# Mutating a minibinder against Giardia peptide-methionine (R)-S-oxide reductase

The target was peptide-methionine (R)-S-oxide reductase from Giardia intestinalis.

Target sequence: MTTSSLIADLPKWRAVPDEQYAALKTNARSPKDAHGARELTPAQRNVLFNHGTEQAFNNEYYACKSSGTYICRACHLALFSSGDKFDSGTGWPSFVSPLDYRVVAYTHDTSHNMERTEVHCANCGAHQGHVFNDGPAPTGLRFCINSASILLRPEDSK

Starting minibinder sequence: NVEEEIKEVLSEVLTKYIESQGKNPEFLKDKIDQIADVVLSADDGEQAAKEAVGIVRYYMPLKPKVKKKLRKELKKKLRKLVERAKAAQ

Structure prediction before any mutation:
């Protein structure tokens, strides 16, 4: 199965009701406010807006097992659930799926003289990482995400 | 020195398995130092192999059989080098 064909199947696995998806979008910052967010560090901005990457096995979430929702660090759109996180052995946090197929978007990436599928936030465009077709069931996908691109909102954080 | 020997093993073995999948190993030119640093910091050959393979998977998928063989060969070839690196500390 190609990465593109597996991505096309995501609605089968992860599609929330339209009303719930609309609420996720309403709770996110506008793209303009995301880009201007003052709490982002220079390293986070480099990853989010300049396609930087972070060090394997030395980043905030690669071994994190806490429950919650991973939101886009720039715009706060909810992107991934901890329930979809798995230990890929890659030194970066990995997910079998986004929360909903609509919260991420994709770009063809030919950097480093290879072909990958880049993943970015569908609301603000901030870079998240890459997706591969060597992931586990149910999707067969591995979303390999930079910790600098996401922020864990703990399940009981109120 | 041990670091140069680690880079030679990584380049040789990773290139072989990446090419066995019909993929381009050229990214190693820019990443071999990062992978070697992870190997130098590993507790043993098994950890070194797992982590080296993990970094490759940021750049490309690996078929299950290829991943298993690659980890096995890396573990074998890196074990004594990792031991030597740790002994030099």
């Amino acid at each position: 199965m190609t990465t593109s064909s597996l991505i096309a199947d995501l609605p089968k696995w992860r599609a929330v009701p339209d009303e719930q998806y609309a609420a996720l979008k309403t709770n996110a910052r506008s793209p303009k406010d995301a880009h201007g967010a003052r709490e982002l560090t220079p390293a986070q901005r480099n990853v989010l807006f300049n396609h930087g990457t972070e060090q394997a096995f030395n980043n905030e979430y690669y071994a994190c097992k806490s429950s919650g929702t991973y939101i886009c660090r720039a715009c706060h759109l909810a992107l991934f659930s901890s329930g979809d996180k798995f230990d890929s052995g890659t030194g970066w946090p990995s997910f079998v799926s986004p929360l909903d197929y609509r919260v991420v978007a994709y770009t063809h990436d030919t950097s480093h003289n290879m072909e990958r599928t880049e993943v970015h936030c569908a609301n603000c465009g901030a870079h998240q990482g890459h997706v591969f077709n060597d992931g586990p069931a149910p999707t067969g996908l591995r979303f390999c995400i930079n910790s600098a691109s996401i922020l864990l909102r703990p399940e009981d954080s109120k | 020195n041990v670091e140069e020997e680690i880079k030679e093993v990584l380049s040789e073995v990773l290139t072989k398995y990446i090419e066995s999948q019909g993929k381009n190993p050229e990214f190693l030119k820019d990443k071999i130092d990062q992978i070697a640093d992870v190997v130098l910091s590993a507790d043993d050959g098994e950890q070194a192999a797992k982590e080296a393979v993990g970094i490759v998977r940021y750049y490309m998928p690996l078929k299950p059989k290829v991943k298993k063989k690659l980890r096995k060969e890396l573990k074998k070839k890196l074990r004594k080098l990792v031991e030597r690196a740790k002994a030099a500390q």

All structures and binding effects described here were computed, not measured.

## R57M

R57M, in binder helix 3, was predicted to stabilize the complex and was carried forward. Arginine had formed a salt bridge with target Asp134 and a hydrogen bond to the Ser88 backbone, but lay near the target's positively charged Arg142. Methionine still packed against target Thr90 and Arg142 and kept the backbone hydrogen bond to the latter. Relief from charge repulsion probably outweighed the lost polar contacts.

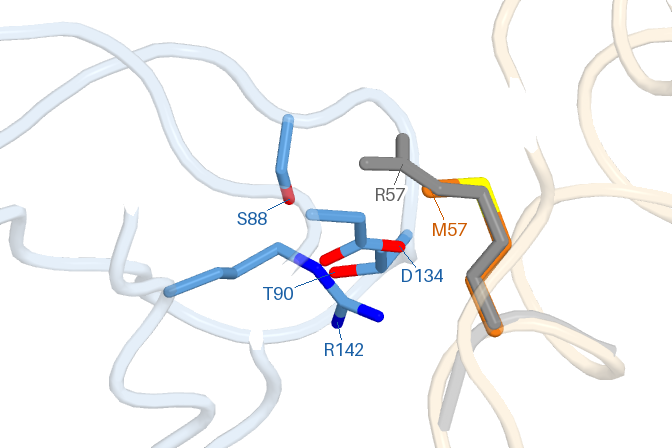
R57M, with the old side chain in gray, the new one in orange, and target Ser88, Thr90, Asp134 and Arg142 in blue. In every panel, a dashed line is a polar contact in that particular model; only those that persist from model to model count as bonds in the text.

## D33E and E51K

Together, D33E and E51K were predicted to stabilize the complex greatly, and both entered the parent sequence. Binder position 33, in helix 2, made no lasting target contact before or after. In helix 3, Lys51 lay against target Phe57 as glutamate had, while binder Tyr59 lost its contact with target Met114. These contacts did not explain the gain.

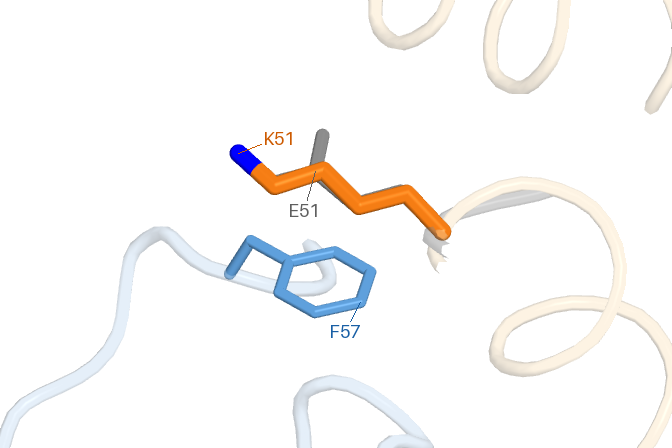
E51K beside target Phe57.

## K51Y and Y58M

The variant carrying K51Y and Y58M was predicted to destabilize the complex and was dropped. Binder Tyr58, in helix 3, had hydrogen-bonded to target Thr53 and Asn146. Methionine lost those bonds and the Thr53 packing but still touched target Trp92 and Cys144, while binder Tyr51 preserved the contact with target Phe57. Either mutation could have been responsible.

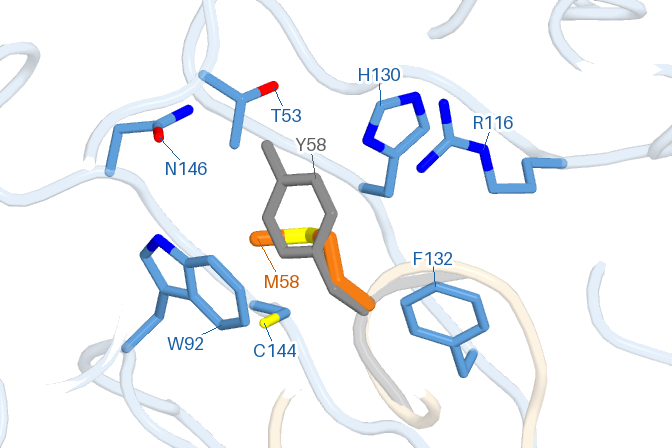
Y58M among target residues including Thr53, Trp92, Cys144 and Asn146.

## Y58L and Y59F

Predicted stability was essentially unchanged by Y58L with Y59F, so the parent sequence stood. Binder Leu58 kept the packing against target Trp92 and the backbone hydrogen bond to Arg116, but lost Thr53, Cys144 and Asn146. Its neighbor Phe59 retained target His112 and added packing against Arg116. Either the lost contacts were dispensable or the phenylalanine compensated for them.

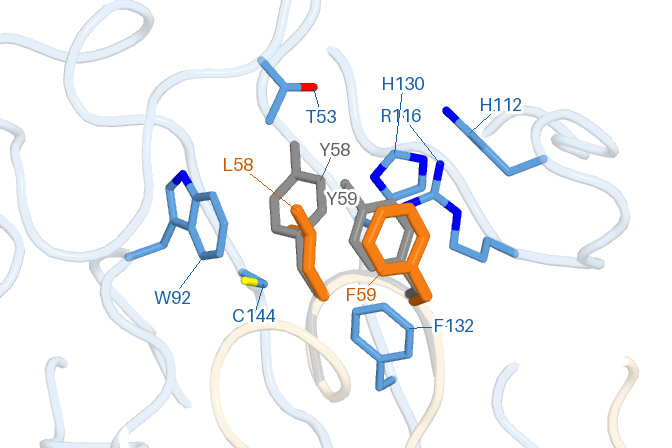
Y58L and Y59F with target residues including Thr53, Trp92, His112 and Arg116.

## G54M and Y58R

A large destabilization was predicted for G54M with Y58R, and neither was kept. No reliable bound arrangement emerged, leaving the new contacts unknown. Binder Gly54, in helix 3, had just grazed target Gly89, Thr90 and Trp92. Methionine may have lacked room there, or arginine's charge may have been unwelcome beside target Trp92 and Cys144.

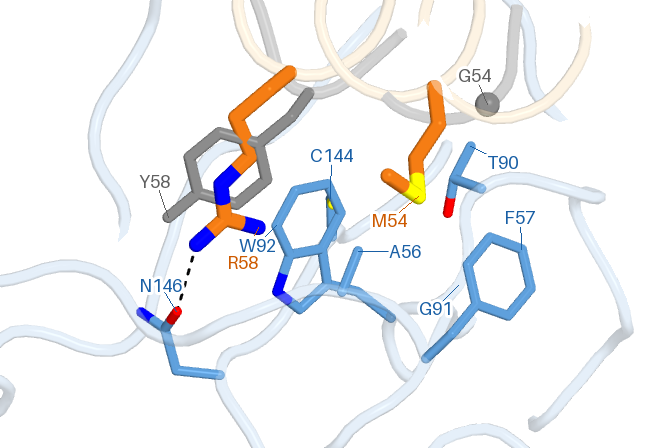
G54M and Y58R with target residues including Thr90, Gly91, Trp92 and Cys144.

## N24S

N24S made no appreciable difference to predicted stability and was not retained. Asparagine and serine at this binder loop position both only brushed target Asn113 and Met114. Exchanging one small, neutral polar side chain for another apparently offered little to gain or lose.

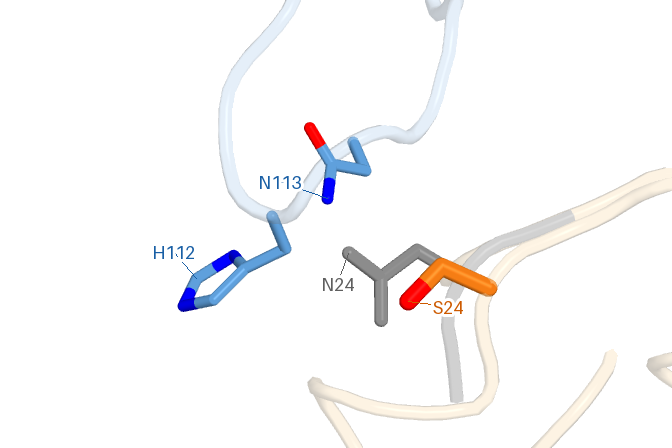
N24S near target His112 and Asn113.

## N24D and K31E

N24D and K31E were jointly predicted to stabilize the complex, giving a new parent sequence. Binder Asp24 now packed against target Asn113 and hydrogen-bonded to it, while Glu31 in helix 2 lost lysine's faint contact with target His112. Elsewhere, binder Glu26, Phe27 and Gln34 gained contacts with target Asn113, His112 and the Ala56 backbone, respectively. A carboxylate is a good hydrogen-bond acceptor and may have anchored the loop, though K31E could also have contributed.

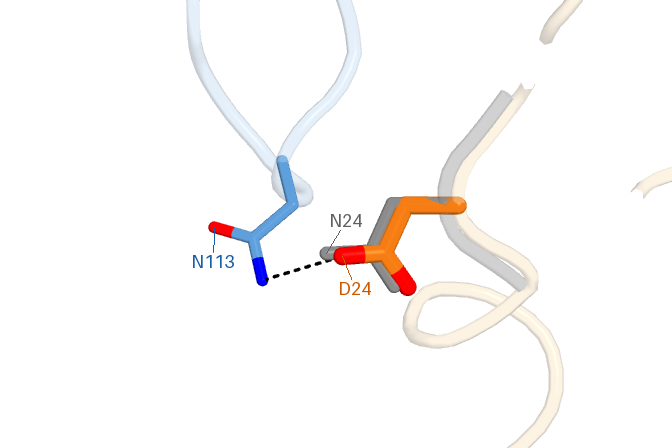
N24D next to target Asn113.

## Y58P and K63S

Combining Y58P with K63S was predicted to destabilize the complex severely, and the variant was discarded. It could not be placed reliably on the target. In the parent, the backbone of binder Tyr58 had hydrogen-bonded to target Arg116, and binder loop residue Lys63 to the backbone of target Asn133. Proline lacks an amide hydrogen and may have distorted helix 3 as well as removing the aromatic packing, but its effect was not isolated.

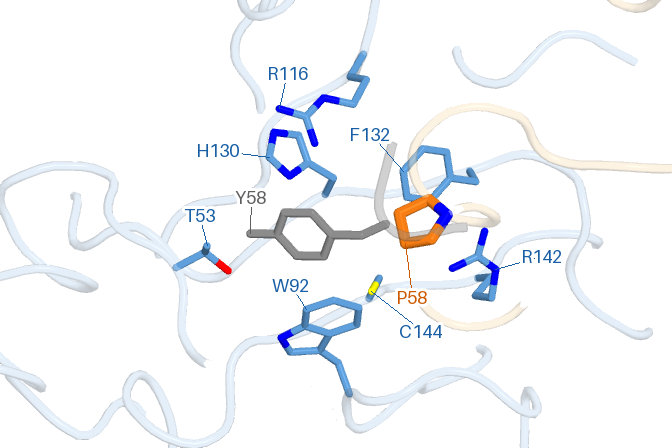
Y58P laid onto the parent's pose, with target residues including Thr53, Trp92, Arg116 and Cys144.

## D30N and G54L

D30N with G54L was predicted to destabilize the complex greatly and was not kept. The model gave no trustworthy binding geometry. Binder Asp30, in helix 2, had hydrogen-bonded to target His112, and binder Gly54 had skimmed the target loop from Gly89 to Trp92. As with G54M, crowding by a bulky side chain was plausible, although each of these mutations came with another.

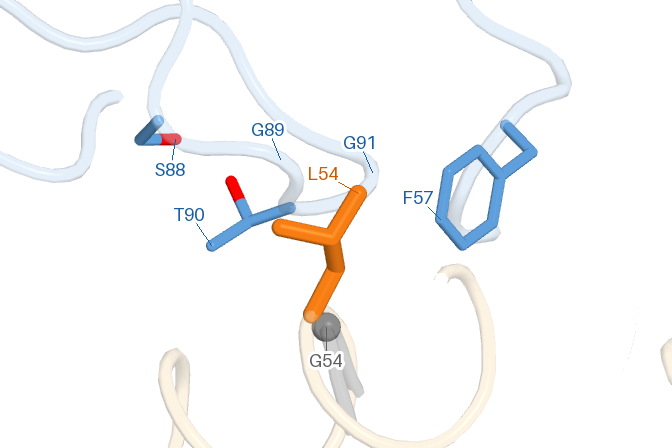
G54L superimposed on the parent's pose, with target Phe57 and Ser88 through Gly91.

## K51Y and M57R

Destabilization was predicted for K51Y with M57R, leaving the parent sequence in place. Binder Arg57 regained its bonds to target Asp134 and Ser88, along with its proximity to the like-charged Arg142. Given the R57M result, the reversal probably carried a cost. Binder Tyr51 still rested against target Phe57, but might have shared responsibility.

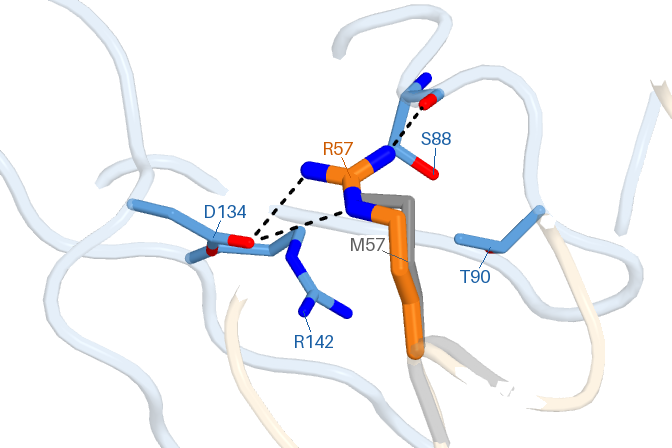
M57R with target Ser88, Thr90, Asp134 and Arg142.

## D24N and P61F

The pair D24N and P61F was predicted to destabilize the complex sharply and was set aside. Binder Asn24 lost aspartate's hold on target Asn113, and binder Lys23 and Glu26 also lost their packing. In the loop after helix 3, Pro61 had fitted against target Phe132 and Asp134. Phenylalanine touched only Asp134, whose hydrogen bond to the backbone of binder Leu62 disappeared. Proline's rigidity may have shaped this loop, but both patches suffered.

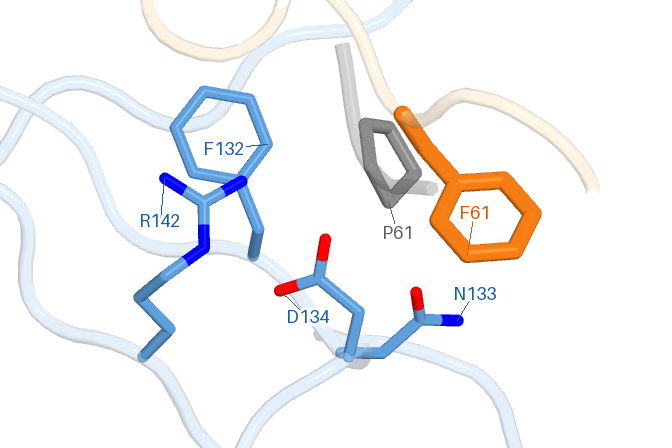
P61F beside target Phe132, Asn133, Asp134 and Arg142.

## M60P and R71E

M60P plus R71E was predicted to destabilize the complex and went no further. Binder loop residue Pro60 still met target Met114, while Glu71 in helix 4 lost a glancing contact with target Ser88 and Gly89. New contacts appeared, including a hydrogen bond from binder Tyr58 to target His130, but binder Met57 and Lys23 lost their packing. Proline may have shifted how the binder sat.

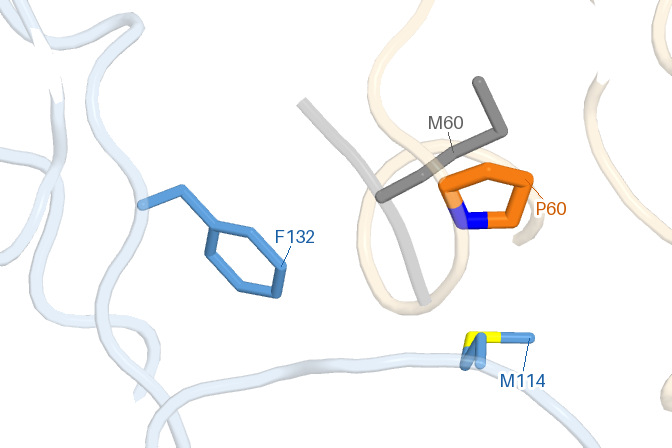
M60P near target Met114 and Phe132.

## E26L

With E26L, predicted stability stayed about level, and the parent sequence was retained. Leucine in binder helix 2 lay against target Asn113 just as glutamate had, suggesting that this contact needed no charge.

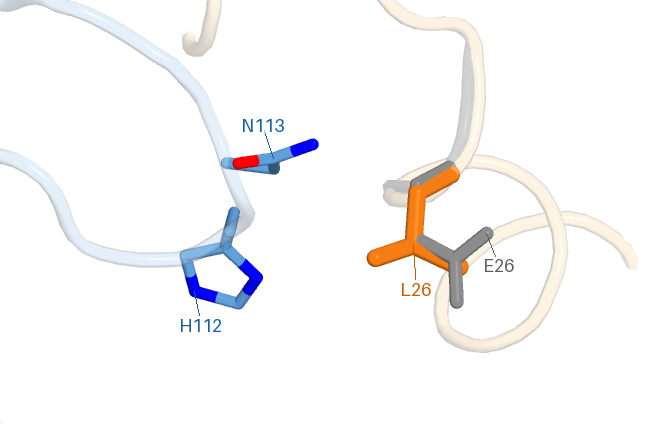
E26L alongside target His112 and Asn113.

## R71N

R71N was predicted to be roughly neutral and was not adopted. Binder Arg71 had only skirted target Ser88 and Gly89, and asparagine made no persistent contact. The arginine therefore seemed dispensable, which pointed to proline or the added negative charge as the problem in the M60P and R71E variant.

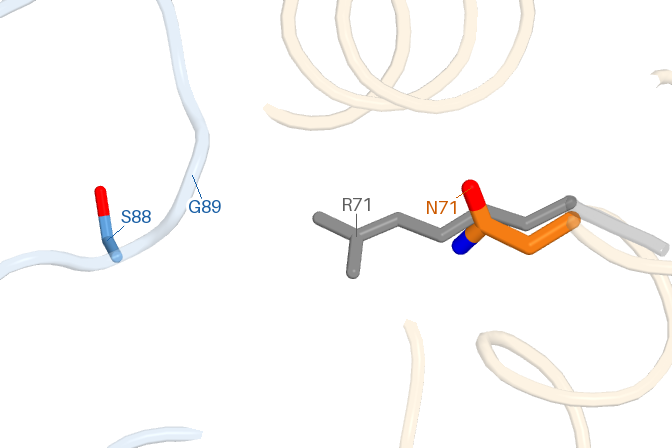
R71N with target Ser88 and Gly89.

## K23E

K23E was predicted neither to stabilize nor to destabilize the complex appreciably, so lysine stayed. Both side chains at this binder loop position leaned on target Met114. Tolerance of a charge reversal suggested that their shared hydrocarbon stem supplied the contact.

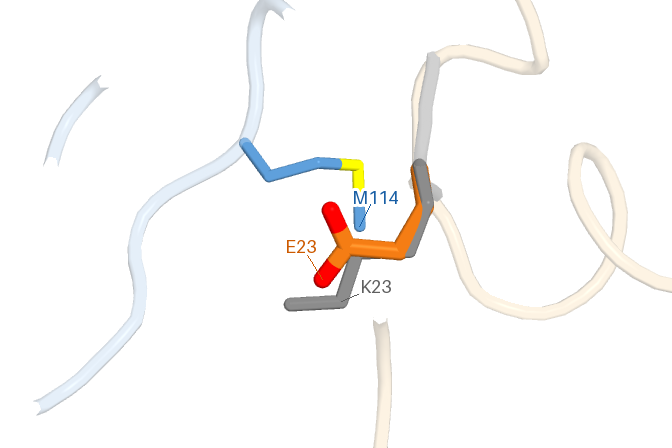
K23E beside target Met114.

## Y59E and R71L

For Y59E with R71L, the prediction was a strongly destabilized complex, and both were dropped. Binder Glu59 gained a salt bridge to target Arg116, but neither it nor binder Phe27 now packed against target His112. Binder Leu71 made no lasting contact. Since R71N had been neutral, lost aromatic packing around target His112 was the likelier cause, though leucine was not tested alone.

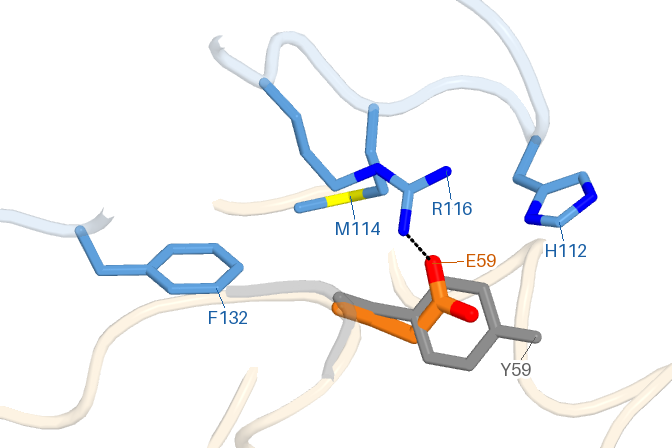
Y59E among target His112, Met114, Arg116 and Phe132.

## D24S and K67H

D24S together with K67H was predicted to destabilize the complex and was not carried forward. Binder Ser24 still touched target Asn113 but lacked aspartate's hydrogen bond. In helix 4, His67 lost lysine's marginal contact with target Ser88, and binder Lys63 no longer bonded to target Asn133. The result fitted a preference for aspartate at position 24 without isolating it.

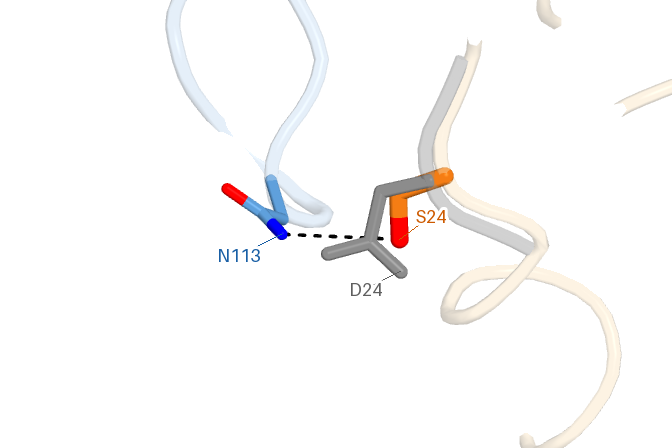
D24S next to target Asn113.

## The final design

The best design carried N24D, K31E, D33E, E51K and R57M. It was predicted to form a far more stable complex than the starting minibinder, with a confidently modelled interface.

Final sequence: NVEEEIKEVLSEVLTKYIESQGKDPEFLKDEIEQIADVVLSADDGEQAAKKAVGIVMYYMPLKPKVKKKLRKELKKKLRKLVERAKAAQ

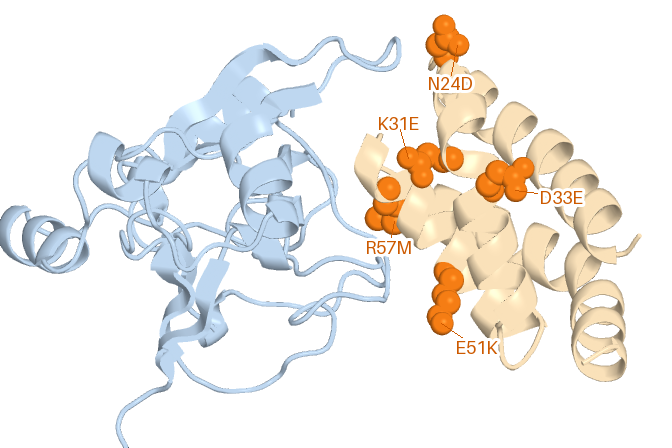
The final complex, with the target in pale blue, the binder in pale orange and the mutated side chains as orange spheres.

## What this target wanted from a binder

Binder helix 3 and the following loop carried much of the modelled interface. The clearest preference was for uncharged methionine over arginine at position 57, facing target Thr90 and Arg142. From paired mutations, the predictions also appeared to favor glycine at 54 against the target's Gly89 to Trp92 loop, an aromatic ring at 59 against target His112, and proline at 61 against target Phe132. Tyrosine suited position 58 beside target Trp92, although leucine was tolerated alongside binder Phe59.

A second patch joined binder helix 2 and its preceding loop to target His112, Asn113 and Met114. Here the predictions favored a hydrogen-bonding aspartate at 24, introduced with Glu31. The binder's Glu33 and Lys51 were strongly favored as a pair, for reasons the contacts did not reveal, while positions 23, 26 and 71 each tolerated a substitution.

The predictions disfavored variants with bulk at binder position 54, tyrosine at 51, proline at 58 or 60, methionine or arginine at 58, or glutamate at 59. At both 57 and 59, they favored uncharged packing over a side chain that offered a salt bridge.